The target is a GntR-family transcriptional regulator from Erysipelothrix, or possibly one domain of it: MSLKNSSVAIYRQIIEYFELEIASGRLKAGDRIESIRALALFFKVNPNTVQKALNELERDGLIETDRTNGKFVTDKKDIIKKLRSELGRRYSVVFVEKTKTLGLDLEETLSLLKHEWEVGKDE

The starting binder is an antibody Fv, numbered sequentially along each chain: VH: QITLKESGPTLVKPTQTLTLTCTFSGFSLSTEGYEVSWIRQPPGKALEWLASINSRDIKANNPSLKSRLTVTKDTSKNQVVLTMTNMDPVDTATYYCARMPEYPGMQGEGNIWGQGTLVTVSS VL: DIQMTQSPSSLSTSVGDRVTITCRASQDINKYLAWYQQKPGKAPKLLIYAADKLASGVASRFSGSGSGTDFTFTISSLQPEDVATYFCQQGIAYPLTFGQGTKLEIK

This is the structural model for those sequences.
Amino acid sequence: MSLKNSSVAIYRQIIEYFELEIASGRLKAGDRIESIRALALFFKVNPNTVQKALNELERDGLIETDRTNGKFVTDKKDIIKKLRSELGRRYSVVFVEKTKTLGLDLEETLSLLKHEWEVGKDE
Amino acid sequence: QITLKESGPTLVKPTQTLTLTCTFSGFSLSTEGYEVSWIRQPPGKALEWLASINSRDIKANNPSLKSRLTVTKDTSKNQVVLTMTNMDPVDTATYYCARMPEYPGMQGEGNIWGQGTLVTVSS
Amino acid sequence: DIQMTQSPSSLSTSVGDRVTITCRASQDINKYLAWYQQKPGKAPKLLIYAADKLASGVASRFSGSGSGTDFTFTISSLQPEDVATYFCQQGIAYPLTFGQGTKLEIK
């Protein structure tokens, strides 16, 4: 996979990748995180950038290091639930900012959101 | 006790394909945390990493030799196989297989080397 | 690729002397550096991992230090059985790369 958003620091993009994989359940509690070498190959980035991202994910409690120095998705379900809520909040803040810039009021915005939600279910 | 042993031909003619087998015991590549690496050492020269493979079949090859190398594993036989095409006299070296930790900070017992096998390439 | 430059290439000194070997990485490798000992006709033996951690069963006269790009390997008091070639290896990135080695001899 290549990271392609030049307006966001590469290590932040790696963090956001893992946040979404964990919050969506594509990486499950207890799943092993690949090594720095393997992730650097996968993302096509400097291994120190990967290390920085993994350090931040661990500091935030989303991944944990075991006695063999392997890294795993936390098994603490409350942390994963909190992550889902926080990502939902982040997306909502951006959505609200953009819709207000267009001059949409709350009723209009809710109507559009409900419509797009139903279209997504059909696809 | 963890051991690895290299086996295969000791004499190969130029242009032939070399196939080496690493047979190991005391650990399995069905268990995460380790990879098996192939490393060679020409007489009197530095060590050169060739390829690695881990429990999830993640592979890496030395880019300077990339098109010539294939690494595969048979987890049920505790074997890792290196295939190297188009052999040349400059490829004369002792070939080692080694168990290495996937994470570079893992304890040193993860760096166990086989005894090596000398492969001579000549007509 | 991360290149590992070792110095000196050879060293001759006396039993009991302190031995120092350096290794420089072409880019930041954090602490992900290993030191190996290799005797003639033998496979490399791990001495130090993670720059400063002693491998299991290795004598305490061996030590390592450093982080980033500059690393040092030390034998506090050279013994006759320490005659060997020593080399470093970075483990942060593929391709895994090794120093050229330092041949250690006793005068």

The site runs from a target loop at Arg32 to Ser35 into a helix bearing Arg37. It also takes in a helical patch of Pro47, Asn48 and Gln51, and the strands and loop from Thr65 to Lys71. Below, binder residues carry the label VH or VL, and unlabelled residues belong to the target. All complexes are modelled, and every outcome is computed rather than measured.

The first variant is VL G91R + VL Y94E. Both original CDR-L3 residues meet Arg37, the glycine through a backbone hydrogen bond and the tyrosine through packing. The pair is predicted to hurt binding severely relative to the starting design. No reliable pose emerges. A new positive charge beside Arg37 and the loss of an aromatic ring are both plausible causes.

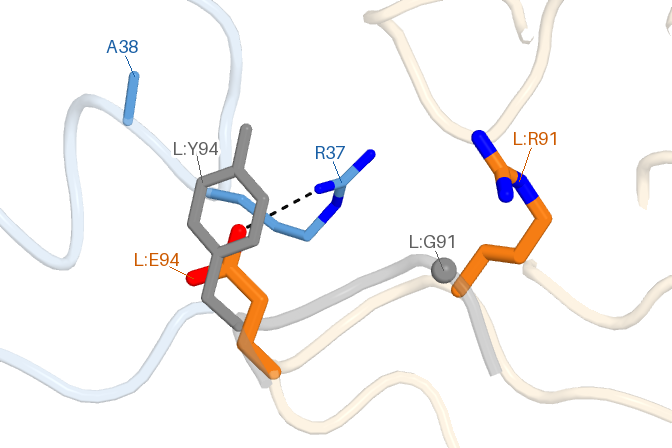
VL G91R + VL Y94E beside target Arg37 and Ala38, with old side chains in gray, new ones in orange and target residues in blue. The close-ups each come from a single predicted structure, whose polar contacts are dashed; the text goes by what most predictions agree on, which may be fewer bonds.

VH E35R + VH Y103W alters a glutamate that forms a salt bridge with Arg37, and a CDR-H3 tyrosine that lies against Arg32, Ser35 and Asn69 to Lys71 while hydrogen bonding to the Ile33 backbone. For predicted binding, this is very harmful. The binder cannot be placed with confidence. Charge reversal probably turns attraction into repulsion, and tryptophan may fit the tyrosine's niche poorly.

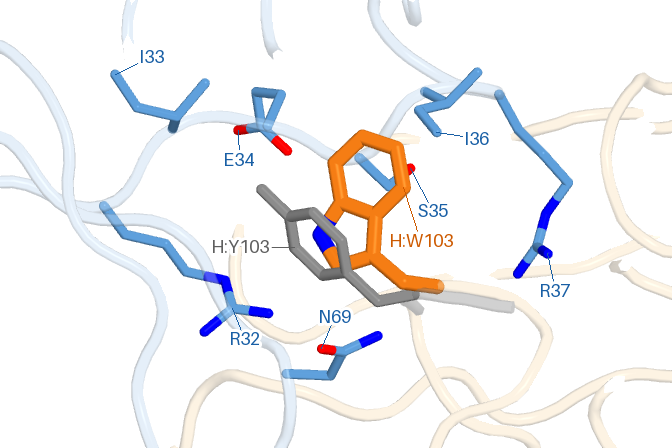
VH Y103W, laid onto the earlier design's pose, with target Arg32 to Arg37 and Asn69.

In VH G105I + VL Y94W, the outgoing glycine grazes Asn69 and the tyrosine rests on Arg37. Binding is expected to deteriorate. The isoleucine finds no steady partner, while the tryptophan spreads over Arg37, Ala38 and Leu41. This broader contact does not explain the loss.

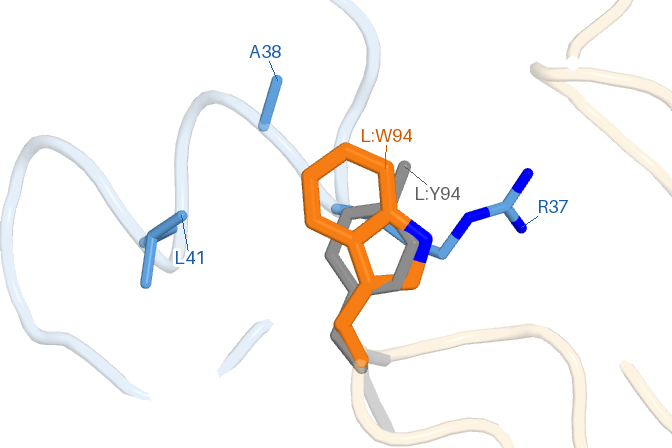
VL Y94W with target Arg37, Ala38 and Leu41.

VH G105T + VL Y32S changes the same glycine and a CDR-L1 tyrosine that hydrogen bonds to Gln51. Carrying both, the binder is predicted to be about as strong as the starting design. Neither new residue holds a contact, which suggests that the bond to Gln51 is dispensable here.

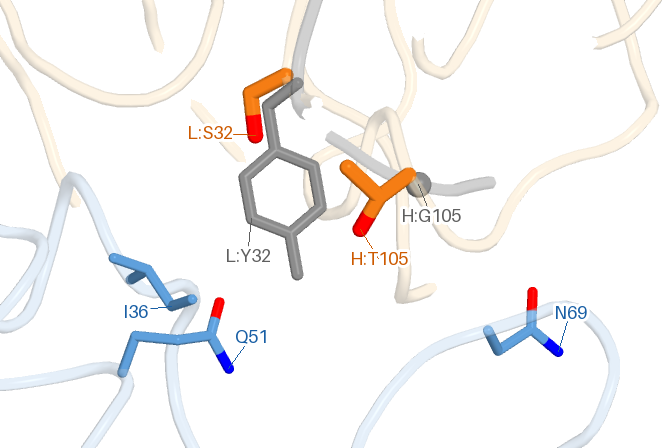
VH G105T + VL Y32S with target Ile36, Gln51 and Asn69.

VH P104I + VL I92V replaces a proline that brushes Arg37 and an isoleucine seated against Pro47. Together they give a compromised predicted affinity. The pose is uncertain, but valine is shorter by one carbon and may cover the nonpolar ring of Pro47 less well.

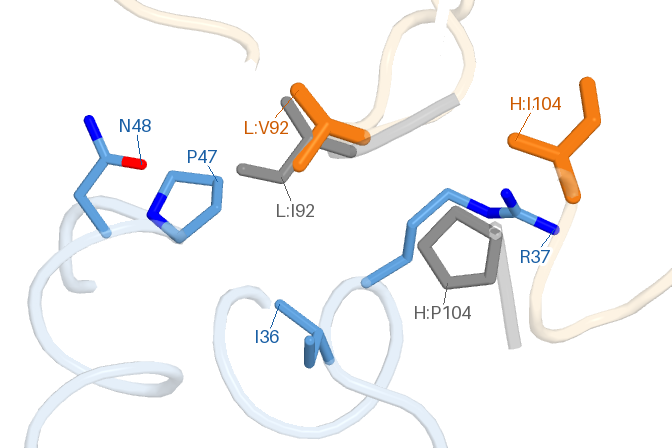
VH P104I + VL I92V with target Ile36, Arg37, Pro47 and Asn48.

VH R56T + VL I92S removes that isoleucine along with a CDR-H2 arginine that pairs with Glu34, close to the like charge of Arg32. Evaluated computationally, the pair hurts binding badly. There is no dependable pose. Losing a salt bridge and nonpolar packing probably outweighs any relief from repulsion.

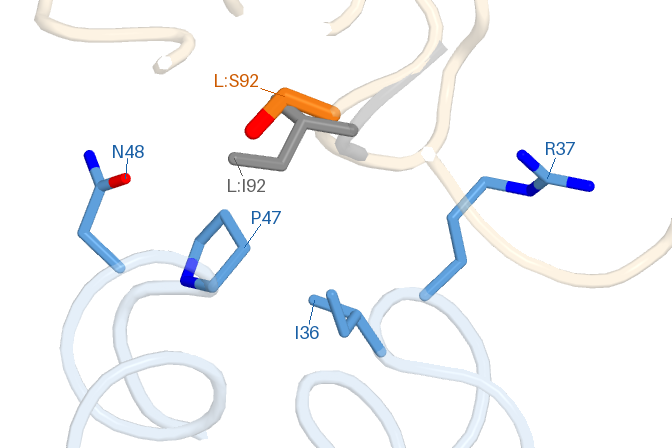
VL I92S, laid onto the earlier design's pose, with target Ile36, Arg37, Pro47 and Asn48.

VL Y32V + VL G91E changes the residues that hydrogen bond to Gln51 and Arg37, respectively. For predicted binding, this is largely inconsequential. VL Glu91 keeps the backbone bond, but the valine makes no steady contact, VH Glu102 loses its backbone bond to Arg37, and VH Tyr103 leaves Asn69. A favorable charge near Arg37 may offset these losses.

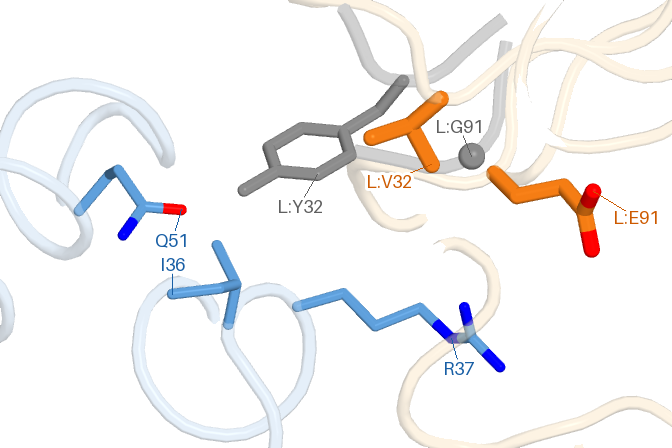
VL Y32V + VL G91E with target Ile36, Arg37 and Gln51.

VH G105E + VL G91D puts acids in place of the glycine grazing Asn69 and the glycine bonded to Arg37. Binding is predicted to improve, making this the best design so far. VL Asp91 retains the backbone bond, VH Glu105 has no steady contact, and VH Met106 gains packing against Asn69. Neither acid forms a salt bridge in this model, so the gain may reflect longer-range attraction to a basic site, or firmer loops once the glycines are gone. Both replacements are carried forward.

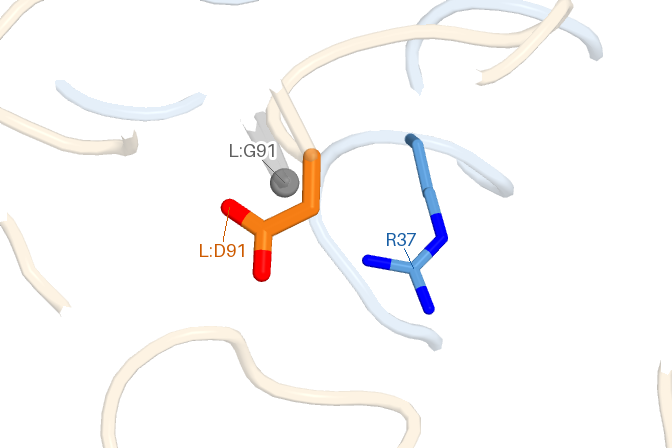
VL G91D with target Arg37.

VH E105L + VL Y94I exchanges the new glutamate, which has no regular partner, and the tyrosine on Arg37. The result is predicted to be a much weaker binder than the best design so far, and it lacks a reliable pose. Isoleucine probably cannot imitate a flat aromatic face against arginine, and the lost negative charge may add to the cost.

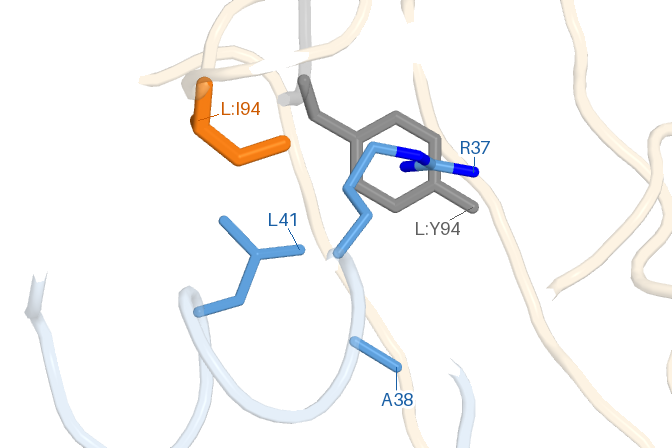
VL Y94I with target Arg37, Ala38 and Leu41.

VL D91I + VL Y94R replaces the aspartate bonded to Arg37 and the tyrosine packed against it. Computed affinity is severely compromised. The model settles on no clear arrangement. Removing an acid while adding a base probably makes this loop inhospitable to the target's arginine.

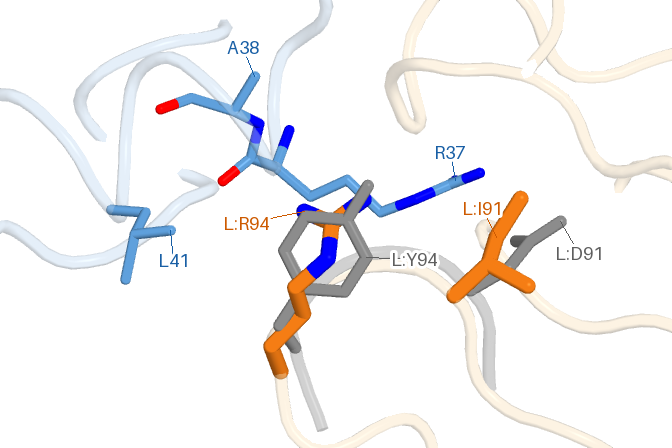
VL D91I + VL Y94R, laid onto the earlier design's pose, with target Arg37, Ala38 and Leu41.

VL I92V + VL A93V alters the isoleucine on Pro47 and an alanine that now only skims Arg37 and Pro47. In the calculation, the pair hurts binding greatly. Both valines touch Pro47, but VH Pro101 loses its backbone bond to Arg37. Redistributing bulk here may shift how the neighboring loops sit around that arginine.

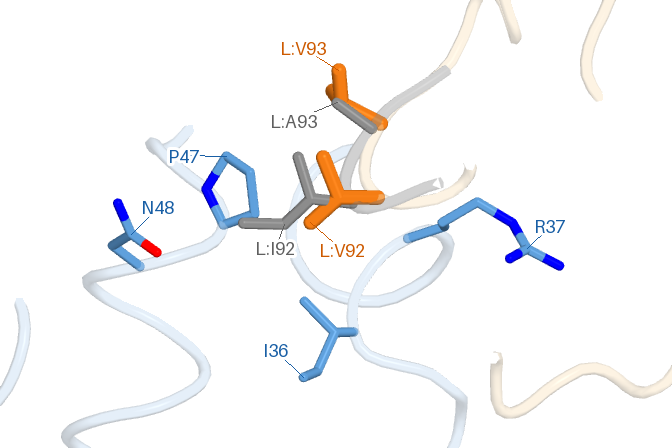
VL I92V + VL A93V with target Ile36, Arg37, Pro47 and Asn48.

VH P101R + VH Q107E changes that backbone-bonded proline and a CDR-H3 glutamine with no steady contact. For predicted binding, the pair is beneficial, and both replacements join the best design so far. VH Arg101 preserves the bond to Arg37, while VH Glu107 engages Arg67 through a salt bridge, packing and a hydrogen bond between backbones. VH Arg56 and VH Tyr103 also gain packing against Glu34. The new hold on Arg67 is a plausible explanation, although neither replacement is tested alone.

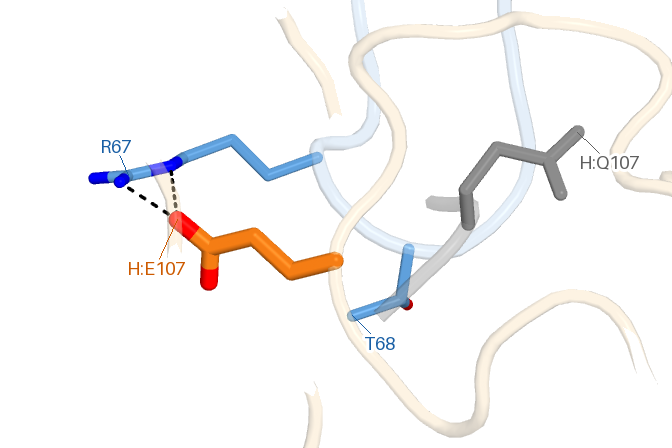
VH Q107E with target Arg67 and Thr68, the old binder laid onto the new pose.

VH P104I + VL N30I replaces the proline brushing Arg37 and a CDR-L1 asparagine in faint contact with Asn48 and Gln51. Binding is expected to improve, and both replacements are kept. VL Ile30 lies against Asn48 and Gln51, while VH Ile104 has no steady contact. Elsewhere, VH Glu105 reaches Thr65, and new hydrogen bonds link VH Tyr103 to Arg32 and VL Asp28 to Asn48. Closer packing in CDR-L1 and an adjustment of CDR-H3 may both contribute. The result also makes VL I92V the likelier cause of the earlier loss with VH P104I.

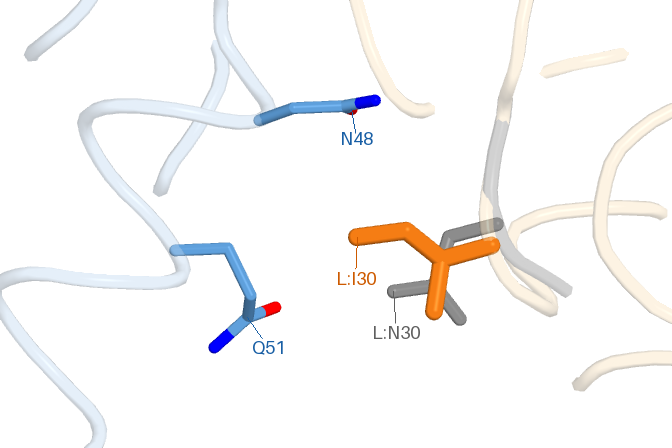
VL N30I with target Asn48 and Gln51.

VH E107L + VL Y32T replaces the glutamate holding Arg67 and the tyrosine that now rests on Ile36 and Gln51, hydrogen bonding to the latter. Carrying these, the binder is predicted to be far weaker than the best design so far. The leucine scarcely reaches Arg67, and the threonine holds no contact. VH Met106 also leaves Asn69, and VL Tyr94 loses a hydrogen bond to Arg37. Earlier variants tolerate losing VL Tyr32, so suspicion falls on the broken salt bridge, though the tyrosine may matter more by now.

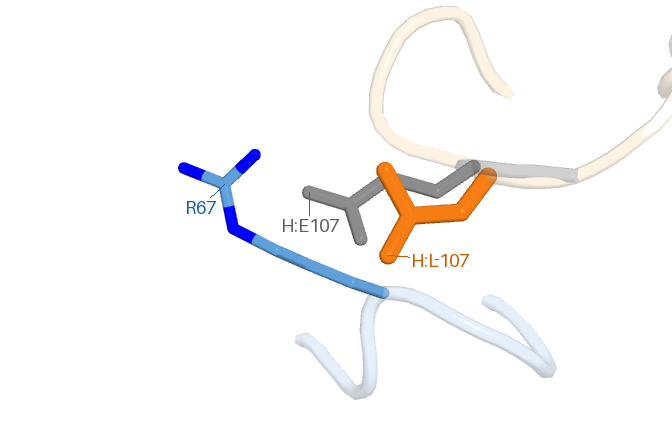
VH E107L with target Arg67.

VL I30Q + VL Y94E exchanges the isoleucine on Asn48 and Gln51, and the tyrosine that both packs and hydrogen bonds with Arg37. The pair gives a greatly compromised predicted affinity, with no trustworthy pose. Opposite charge alone seems a poor substitute for the tyrosine, although lost CDR-L1 packing may share the blame.

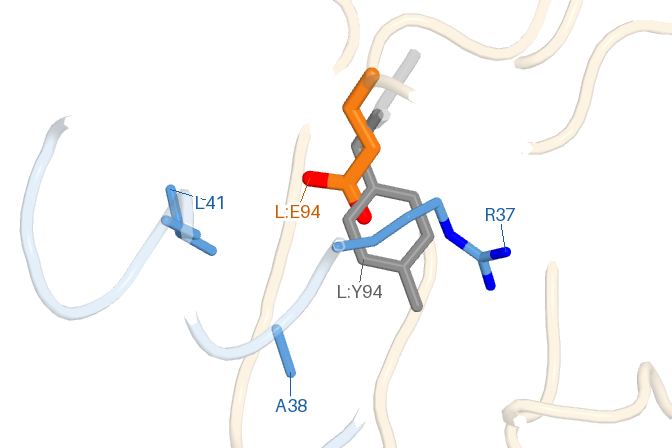
VL Y94E with target Arg37, Ala38 and Leu41.

VL D28M + VL D91S replaces two aspartates, one packed and hydrogen bonded against Asn48, the other bonded to Arg37 through its backbone. In the model, the pair neither helps nor hurts binding appreciably, and it is not retained. Both backbone bonds survive. The methionine still lies against Asn48 without the side-chain bond, and VL Tyr94 gains contact with Leu41. Neither negative charge appears essential in this setting.

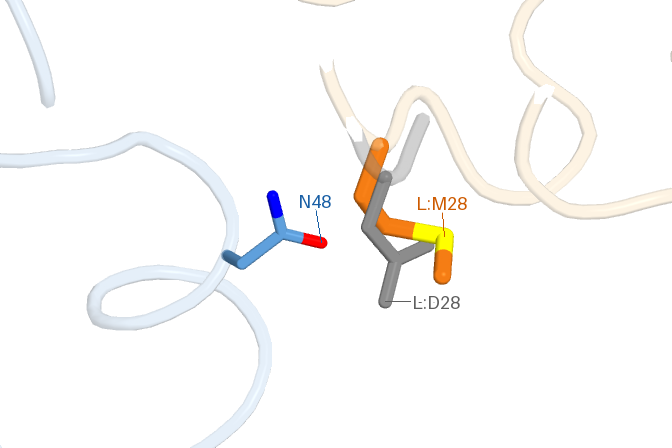
VL D28M with target Asn48.

The best design overall, predicted to bind far better than the start, carries VH P101R + VH P104I + VH G105E + VH Q107E + VL N30I + VL G91D: VH: QITLKESGPTLVKPTQTLTLTCTFSGFSLSTEGYEVSWIRQPPGKALEWLASINSRDIKANNPSLKSRLTVTKDTSKNQVVLTMTNMDPVDTATYYCARMREYIEMEGEGNIWGQGTLVTVSS VL: DIQMTQSPSSLSTSVGDRVTITCRASQDIIKYLAWYQQKPGKAPKLLIYAADKLASGVASRFSGSGSGTDFTFTISSLQPEDVATYFCQQDIAYPLTFGQGTKLEIK

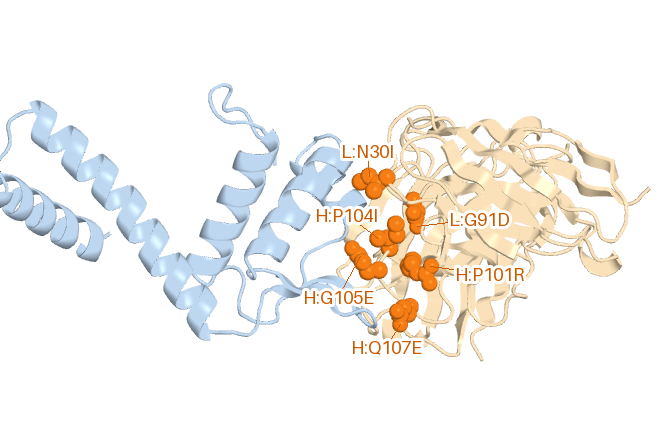
The whole final complex, with the target in pale blue, the binder in pale orange and side chains that differ from the start as orange spheres.

The predictions favor a binder that surrounds Arg37 and meets the site's other basic residues with acids. In the confidently modelled final interface, Arg37 receives a salt bridge from VH Glu35, backbone bonds from VH Arg101 and VL Asp91, and packing from VL Tyr94 and VL Leu96. Tyrosine is the preferred residue at VL 94, where it offers both a ring and a hydrogen bond, while VL 91 accommodates small or acidic residues. Farther out, VH Glu32 pairs with Arg32, VH Glu105 with Lys71 and VH Glu107 with Arg67, while VH Arg56 answers the acidic Glu34.

For shape, the predictions favor keeping VH Tyr103 between the Arg32 loop and the Lys71 strand, with isoleucine at VL 92 against Pro47 and at VL 30 against Asn48 and Gln51. They disfavor replacing VL Tyr94, shortening VL Ile92, putting arginine at VH 35 or VL 91, and trading the glutamates at VH 105 and VH 107 for leucine. Because every variant changes two residues, these preferences are inferences, best supported at VL 92 and VL 94, where predicted losses recur with different accompanying replacements.